# Shaping a minibinder against a RelE/ParE family toxin

The site posed a mixed chemical problem: hydrophobic side chains on strands and a C-terminal helix lay among glutamates and loop backbone. Covering such a surface means burying nonpolar groups without leaving polar ones unpaired. The target was a type II toxin-antitoxin system RelE/ParE family toxin from Chryseobacterium, and the binder was a helical protein of 63 residues.

Target sequence: MAKRLKWTEFSKSQRKDILEYWNTRNKSKEYSRKLNELFDKIALMILEYPEIGLKISGSECRGRLIRDYYIIYINSEKSIEILSIFDTRQNPEKLEKILGL

Starting binder: MSIKEFLKKKDEKTAKKWVRVFKRVQKKLGLTEEEFNEKLEKPNNESQFTGFIIAQIQLKKKQ

Computed backbone of the complex, before any changes:
């Protein structure tokens, strides 16, 4: 049976925040709809080709940069789990807030 | 890439903010300074550096 594709609650929240950022900035949902479709396509591509991301040293995770977004995931026997998706242009203060530091 | 190399790409003000973030991440993960530095010396670029920090914290929460 094929592997399951899962998004953690954290990554779902990050995905939602990204789309809302663009909706607010553009005052339109047109771009965010296209971006949301891209995120779905990226997740399905990772499911089909689990080794497409580079290993993140000292962890079980892999990461793949697509456009300006870095997708962090775990490939296991039964599933692909998307742990995080973030804009690579984030500053340290925003990252600190997102991570509860 | 090492923490030192990562910080050299930043202006002084931004580098100080990153040092604060690194210290807080280290403490949250319960790692010695040596363990933390060893884990962070492997990323190939700045995006992977930030990705590594996020991955470690999220994996800790799953435990």

Nothing was measured; all structures and effects on binding were predicted by a model. Each variant was made from the parent, the best design up to that point. Residues belong to the binder unless marked as the target's.

## The target's strands and C-terminal helix

The first variant changed K to R at position 17, G to N at 51 and K to I at 61. So edited, the binder was predicted to bind less strongly. Neither it nor the starting design could be placed reliably on the target, so no contacts explained the difference.

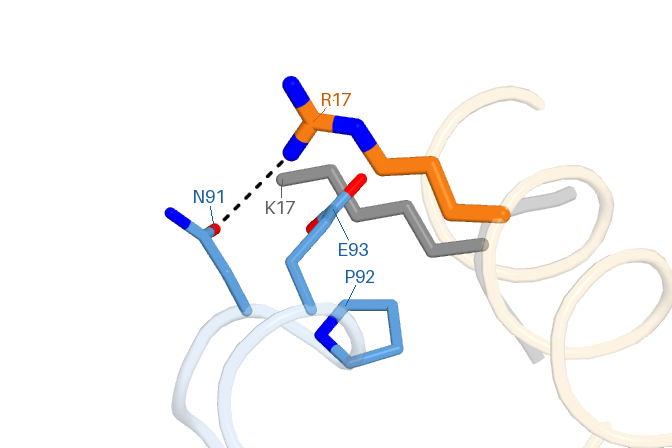
K to R at 17 near target N91, P92 and E93, with the old binder laid onto the new pose (old side chain gray, new orange, target residues blue). Only one of the repeated predictions is pictured each time, with dashes for its possible hydrogen bonds; the discussion ignores those that don't recur across predictions.

Changing P to Q at position 43, I to V at 54 and K to R at 62 was expected to make binding far tighter. A defined pose emerged: Q43, in a loop, hydrogen-bonded to the backbone of target S57. On binder helix 4, V54 sat against target I72 and L99, and R62 formed a salt bridge with target E81. No single change could be credited, and all three passed into the new parent.

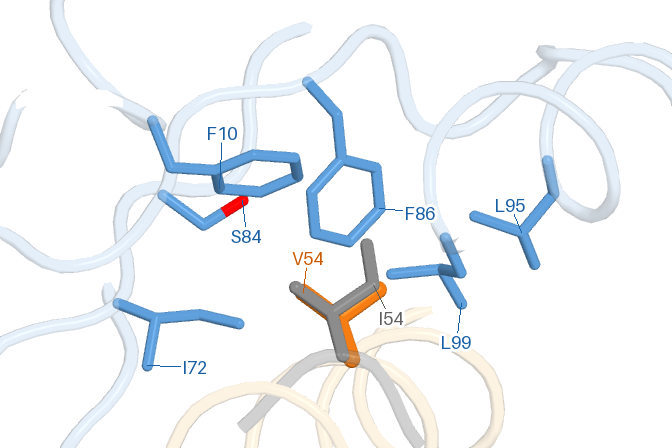
I to V at 54 among target F10, I72, F86, L95 and L99.

With T to V at position 14, V to N at 21, K to T at 28 and V to M at 54, predicted binding fell far below the parent's. The pose became uncertain. In the parent, T14 and V21 had rested on target P92, and K28 had bonded to the backbone of target G100. Methionine may have been too long for the space V54 filled, though any of the four could have contributed.

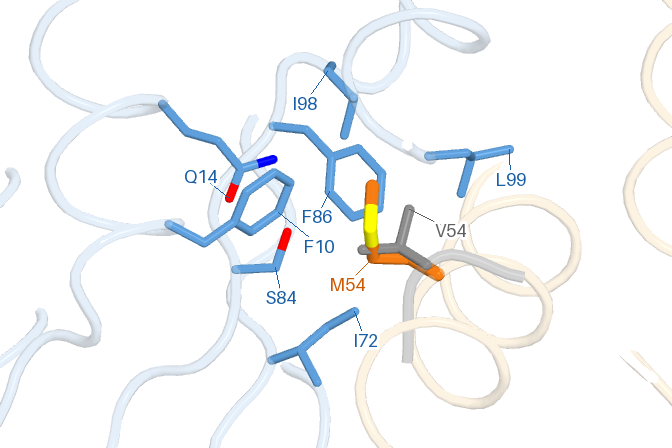
V to M at 54 among target F10, I72, F86, I98 and L99.

A variant with K to L at position 17, R to M at 24, K to M at 42 and K to R at 61 seemed, in the model, to bind much less strongly. On binder helix 2, L17 and M24 kept some packing but gave up salt bridges to target E93 and E96, respectively. Closer contact between M42 and target S57, and new bonds from R61 to the backbone of target I98 and L99, apparently did not compensate.

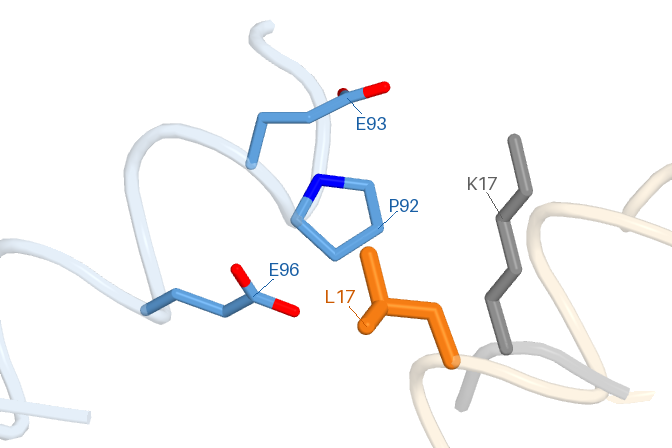
K to L at 17 beside target P92, E93 and E96.

## Around target Y70 and F86

Q to Y at position 48, alone, was a large predicted regression. The glutamine on helix 4 had hydrogen-bonded to the backbone of target K55, whereas tyrosine lay against target L54 and Y70, and S47 lost its contact with target Y70. The polar link was probably worth more than the ring's packing.

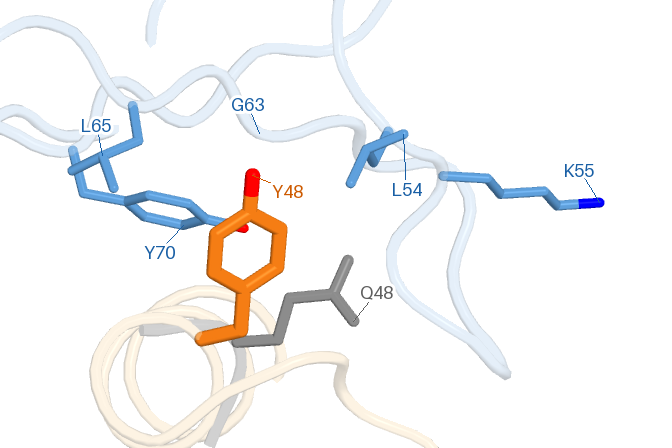
Q to Y at 48 near target L54, K55 and Y70.

When Q to F at position 48, T to V at 50 and I to W at 57 were introduced, modelled binding weakened sharply. Again a ring replaced the bond to target K55, while V50 stayed on target F86. W57 kept contact with target L99, bonded to its backbone and reached target L101, which R24 and V25 no longer held as before. The bulky indole may have competed with helix 2.

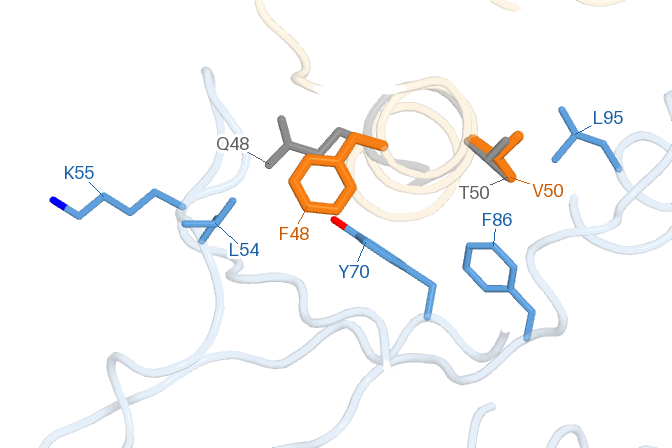
Q to F at 48 and T to V at 50, with target L54, K55, Y70, F86 and L95.

Edited by S to Q at position 47, G to L at 51 and Q to A at 58, the binder was predicted to bind about as strongly as before. Q47 added a hydrogen bond to target Y70, L51 covered target Y70 and F86 where glycine had only grazed them, and A58 added target L83. Losses elsewhere, including the bond from Q48 to the target backbone, may have offset these gains. The parent was kept.

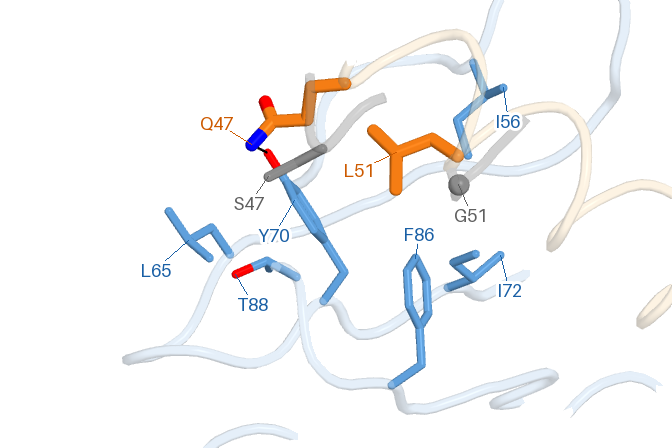
G to L at 51 and S to Q at 47, with target I56, Y70, I72 and F86.

## The target's tail and the loop around its G58

Changing only R to V at position 24 was expected to make binding much weaker. Arginine had paired with target E96 and bonded to the backbone of target L101. Valine touched target L99 and L101 but could make neither polar interaction, suggesting that packing alone was insufficient here.

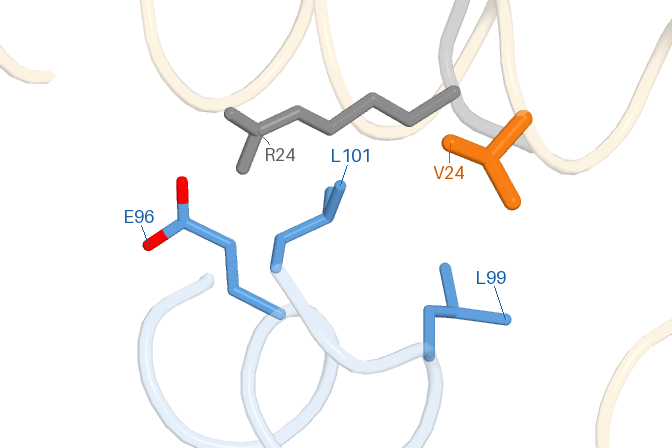
R to V at 24 beside target E96, L99 and L101.

With T to V at position 50, Q to Y at 56 and L to Q at 59, computed binding dropped far below the parent's. V50 added target L95, and Y56 settled on target G58. Q59 traded leucine's packing against target E60 and C61 for contact with target S59 and a backbone hydrogen bond. V54 meanwhile lost target L99, so the new loop contacts may have come at the expense of the hydrophobic centre.

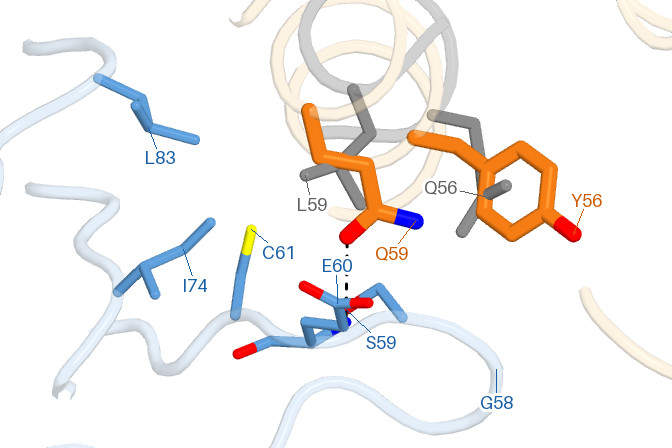
L to Q at 59 and Q to Y at 56, along target G58, S59, E60 and C61.

## The hydrophobic centre and its acidic rim

The variant with E to P at position 12, G to L at 51, Q to A at 58 and K to M at 61 appeared, in the model, to bind more strongly than the parent. L51 spanned target I56, Y70, I72 and F86, plausibly filling space that glycine had left open. A58 added target L83, M61 reached target F10, and position 12 had no lasting contact before or after. The salt bridge to target E96 now came from R20 instead of R24. All four changes were carried forward, their separate shares unknown.

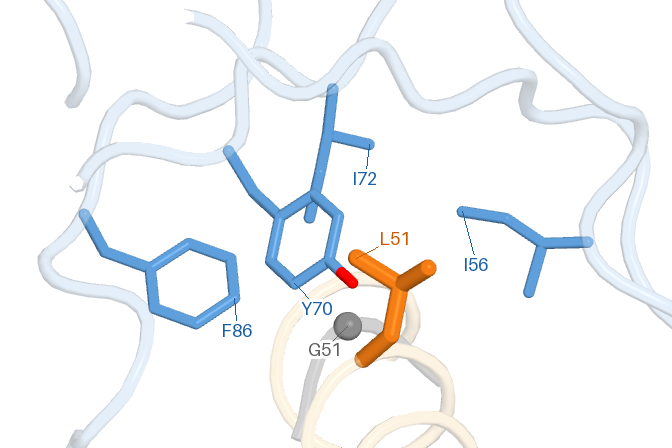
G to L at 51 among target I56, Y70, I72 and F86.

R to N at position 20, T to Y at 50, I to Y at 53 and R to Y at 62 amounted to a large predicted step back. No reliable pose remained. The arginines had paired with target E96 and E81, and T50 had lain against target F86, so both lost charge and crowding by the rings were plausible causes.

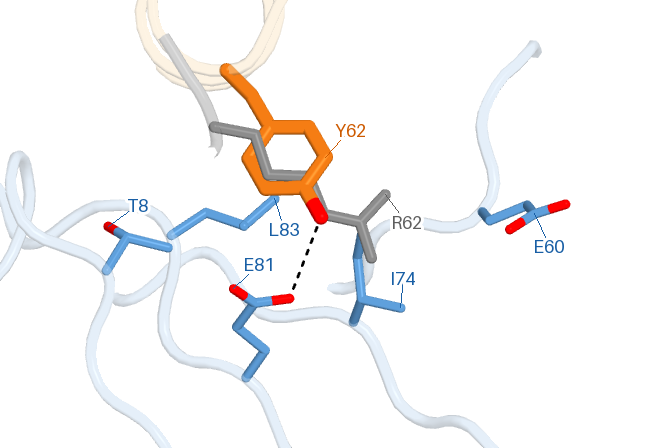
R to Y at 62 near target E60, I74, E81 and L83.

When K to L at position 17, K to E at 28 and Q to R at 56 were introduced, predicted binding weakened greatly. The model could no longer place the binder with confidence. Leucine could not replace the salt bridge from K17 to target E93, and glutamate at 28, where lysine had touched target L99, may have been unwelcome near the acidic target helix.

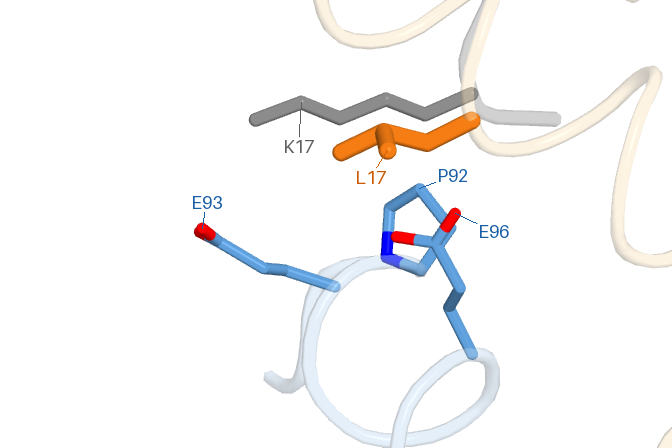
K to L at 17, with target P92, E93 and E96.

Given W to Y at position 18, R to M at 20 and Q to S at 56, the binder was predicted to bind far less strongly. It also adopted a different pose: W18 had covered target P92 and L95, but Y18 lay by target I74, E81 and L83, and M20 met target E60. Losing the indole together with the salt bridge to target E96 may have unseated helix 2.

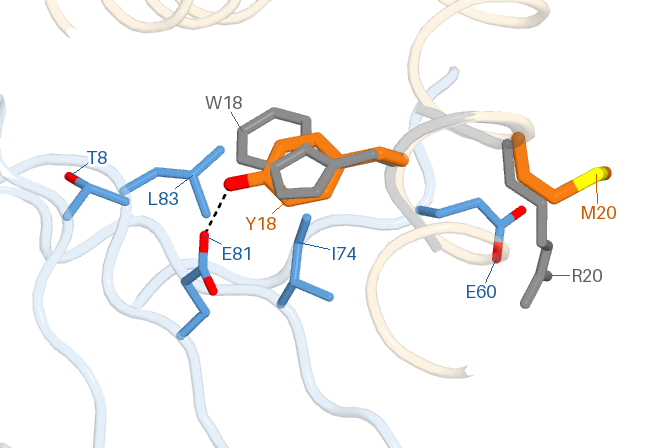
W to Y at 18 and R to M at 20 near target E60, I74, E81 and L83, with the old binder laid onto the new pose.

Changing K to R at position 17, R to K at 24, Q to Y at 43 and L to A at 51 was expected to make binding much weaker. R17 paired with target E96 instead of E93, K24 lacked arginine's bond to the backbone of target L99, and Y43 kept the bond to target S57. A51 touched only target Y70. Its short reach was a likely cost, although the two swaps that preserved charge also altered contacts.

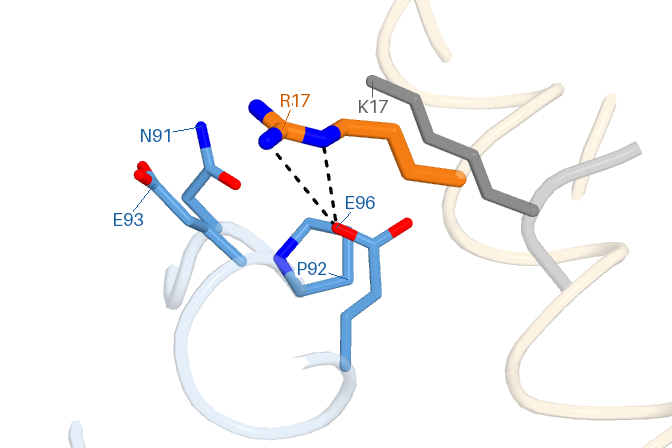
K to R at 17 beside target N91, P92, E93 and E96.

## Along binder helix 4

With S to Q at position 47 alone, predicted binding fell far below the parent's. Glutamine hydrogen-bonded to target Y70, which serine had merely brushed, but contacts shifted along helix 2: R24 regained a salt bridge, while K17, R20 and V21 each lost some packing. The longer side chain may have nudged the whole binder, and may earlier have masked a benefit from L51 and A58.

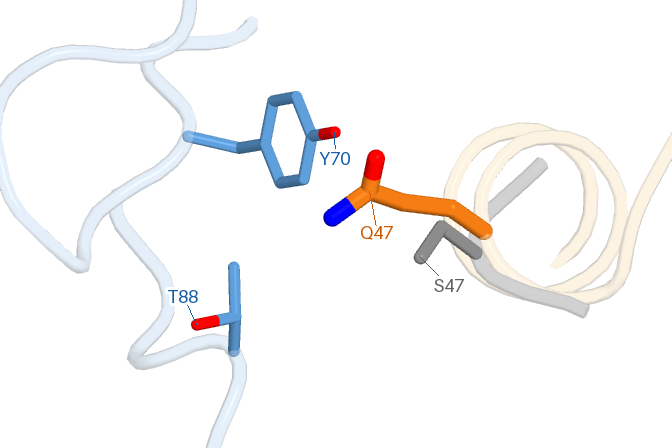
S to Q at 47 beside target Y70 and T88.

The variant with R to P at position 20, L to G at 51, I to T at 57 and L to K at 59 seemed, by computation, to bind far less strongly. It had no dependable pose. Three hydrophobic side chains were gone, including I57 from target L95 and L99, and L59 from target C61 and L83. Proline also removed a salt bridge and may have distorted helix 2.

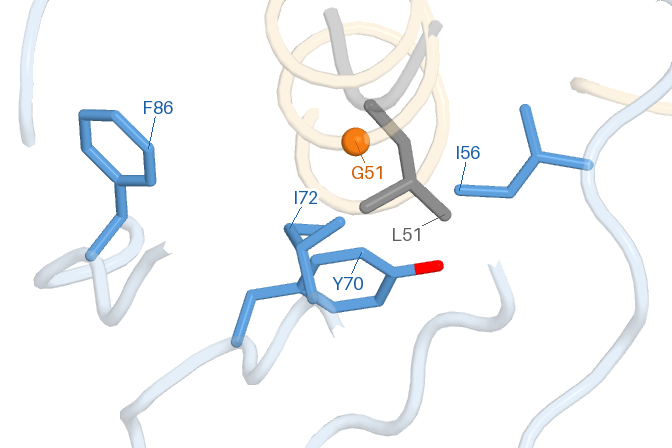
L to G at 51 among target I56, Y70, I72 and F86.

When K to I at position 60 was introduced, predicted binding improved, and the change was kept. Neither side chain made steady contact with the target. Elsewhere, K28 and R62 only lost packing, against target L99 and E81 respectively, so the contacts did not explain the gain.

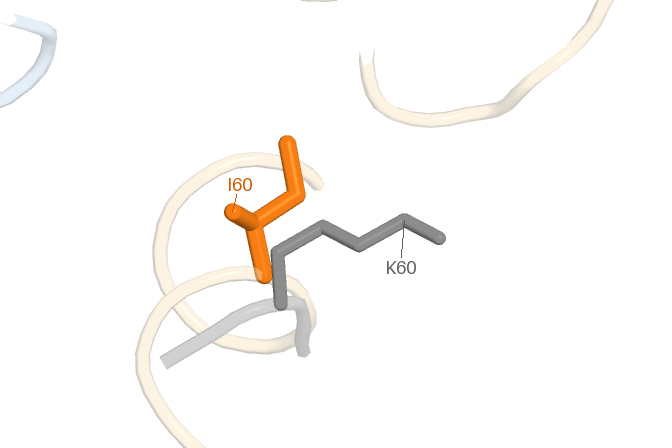
K to I at 60, with no target residue close enough to be drawn.

## The whole interface

The I60 variant was the best overall, with a confidently modelled interface and far stronger predicted binding than the start. It had acquired P12, Q43, L51, V54, A58, I60, M61 and R62.

Final binder: MSIKEFLKKKDPKTAKKWVRVFKRVQKKLGLTEEEFNEKLEKQNNESQFTLFIVAQIALIMRQ

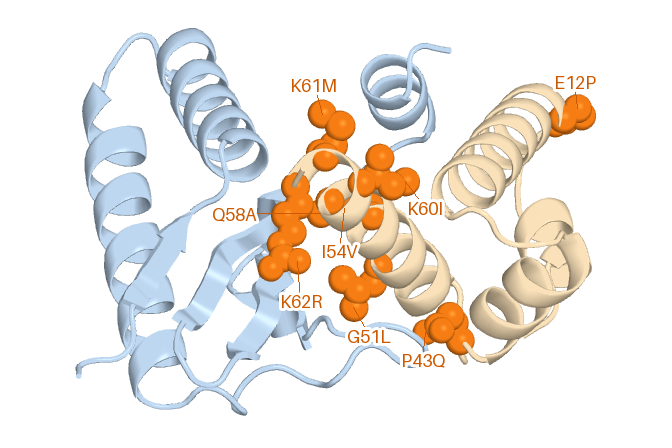
The final complex, with the target pale blue, the binder pale orange and side chains that differ from the start as orange spheres.

The predictions favored a hydrophobic face on helix 4: leucine at 51 across target I56, Y70, I72 and F86, compact V54 and A58, and nonpolar I57, L59 and M61 around them. On helix 2, they favored W18 and V21 against the target's C-terminal helix, basic K17 and R20 opposite target E93 and E96, and arginine at 24 to reach the backbone of the target's tail. Q43 and R62 supplied polar links to target S57 and E81, and isoleucine was preferred to lysine at 60. Most of these preferences came from grouped changes and remained tentative.

Single changes argued most directly against valine at 24, glutamine at 47 and tyrosine at 48. Grouped changes also disfavored stripping positive charge from the rim or shrinking L51. A new contact often failed to improve predicted binding when established ones were lost with it.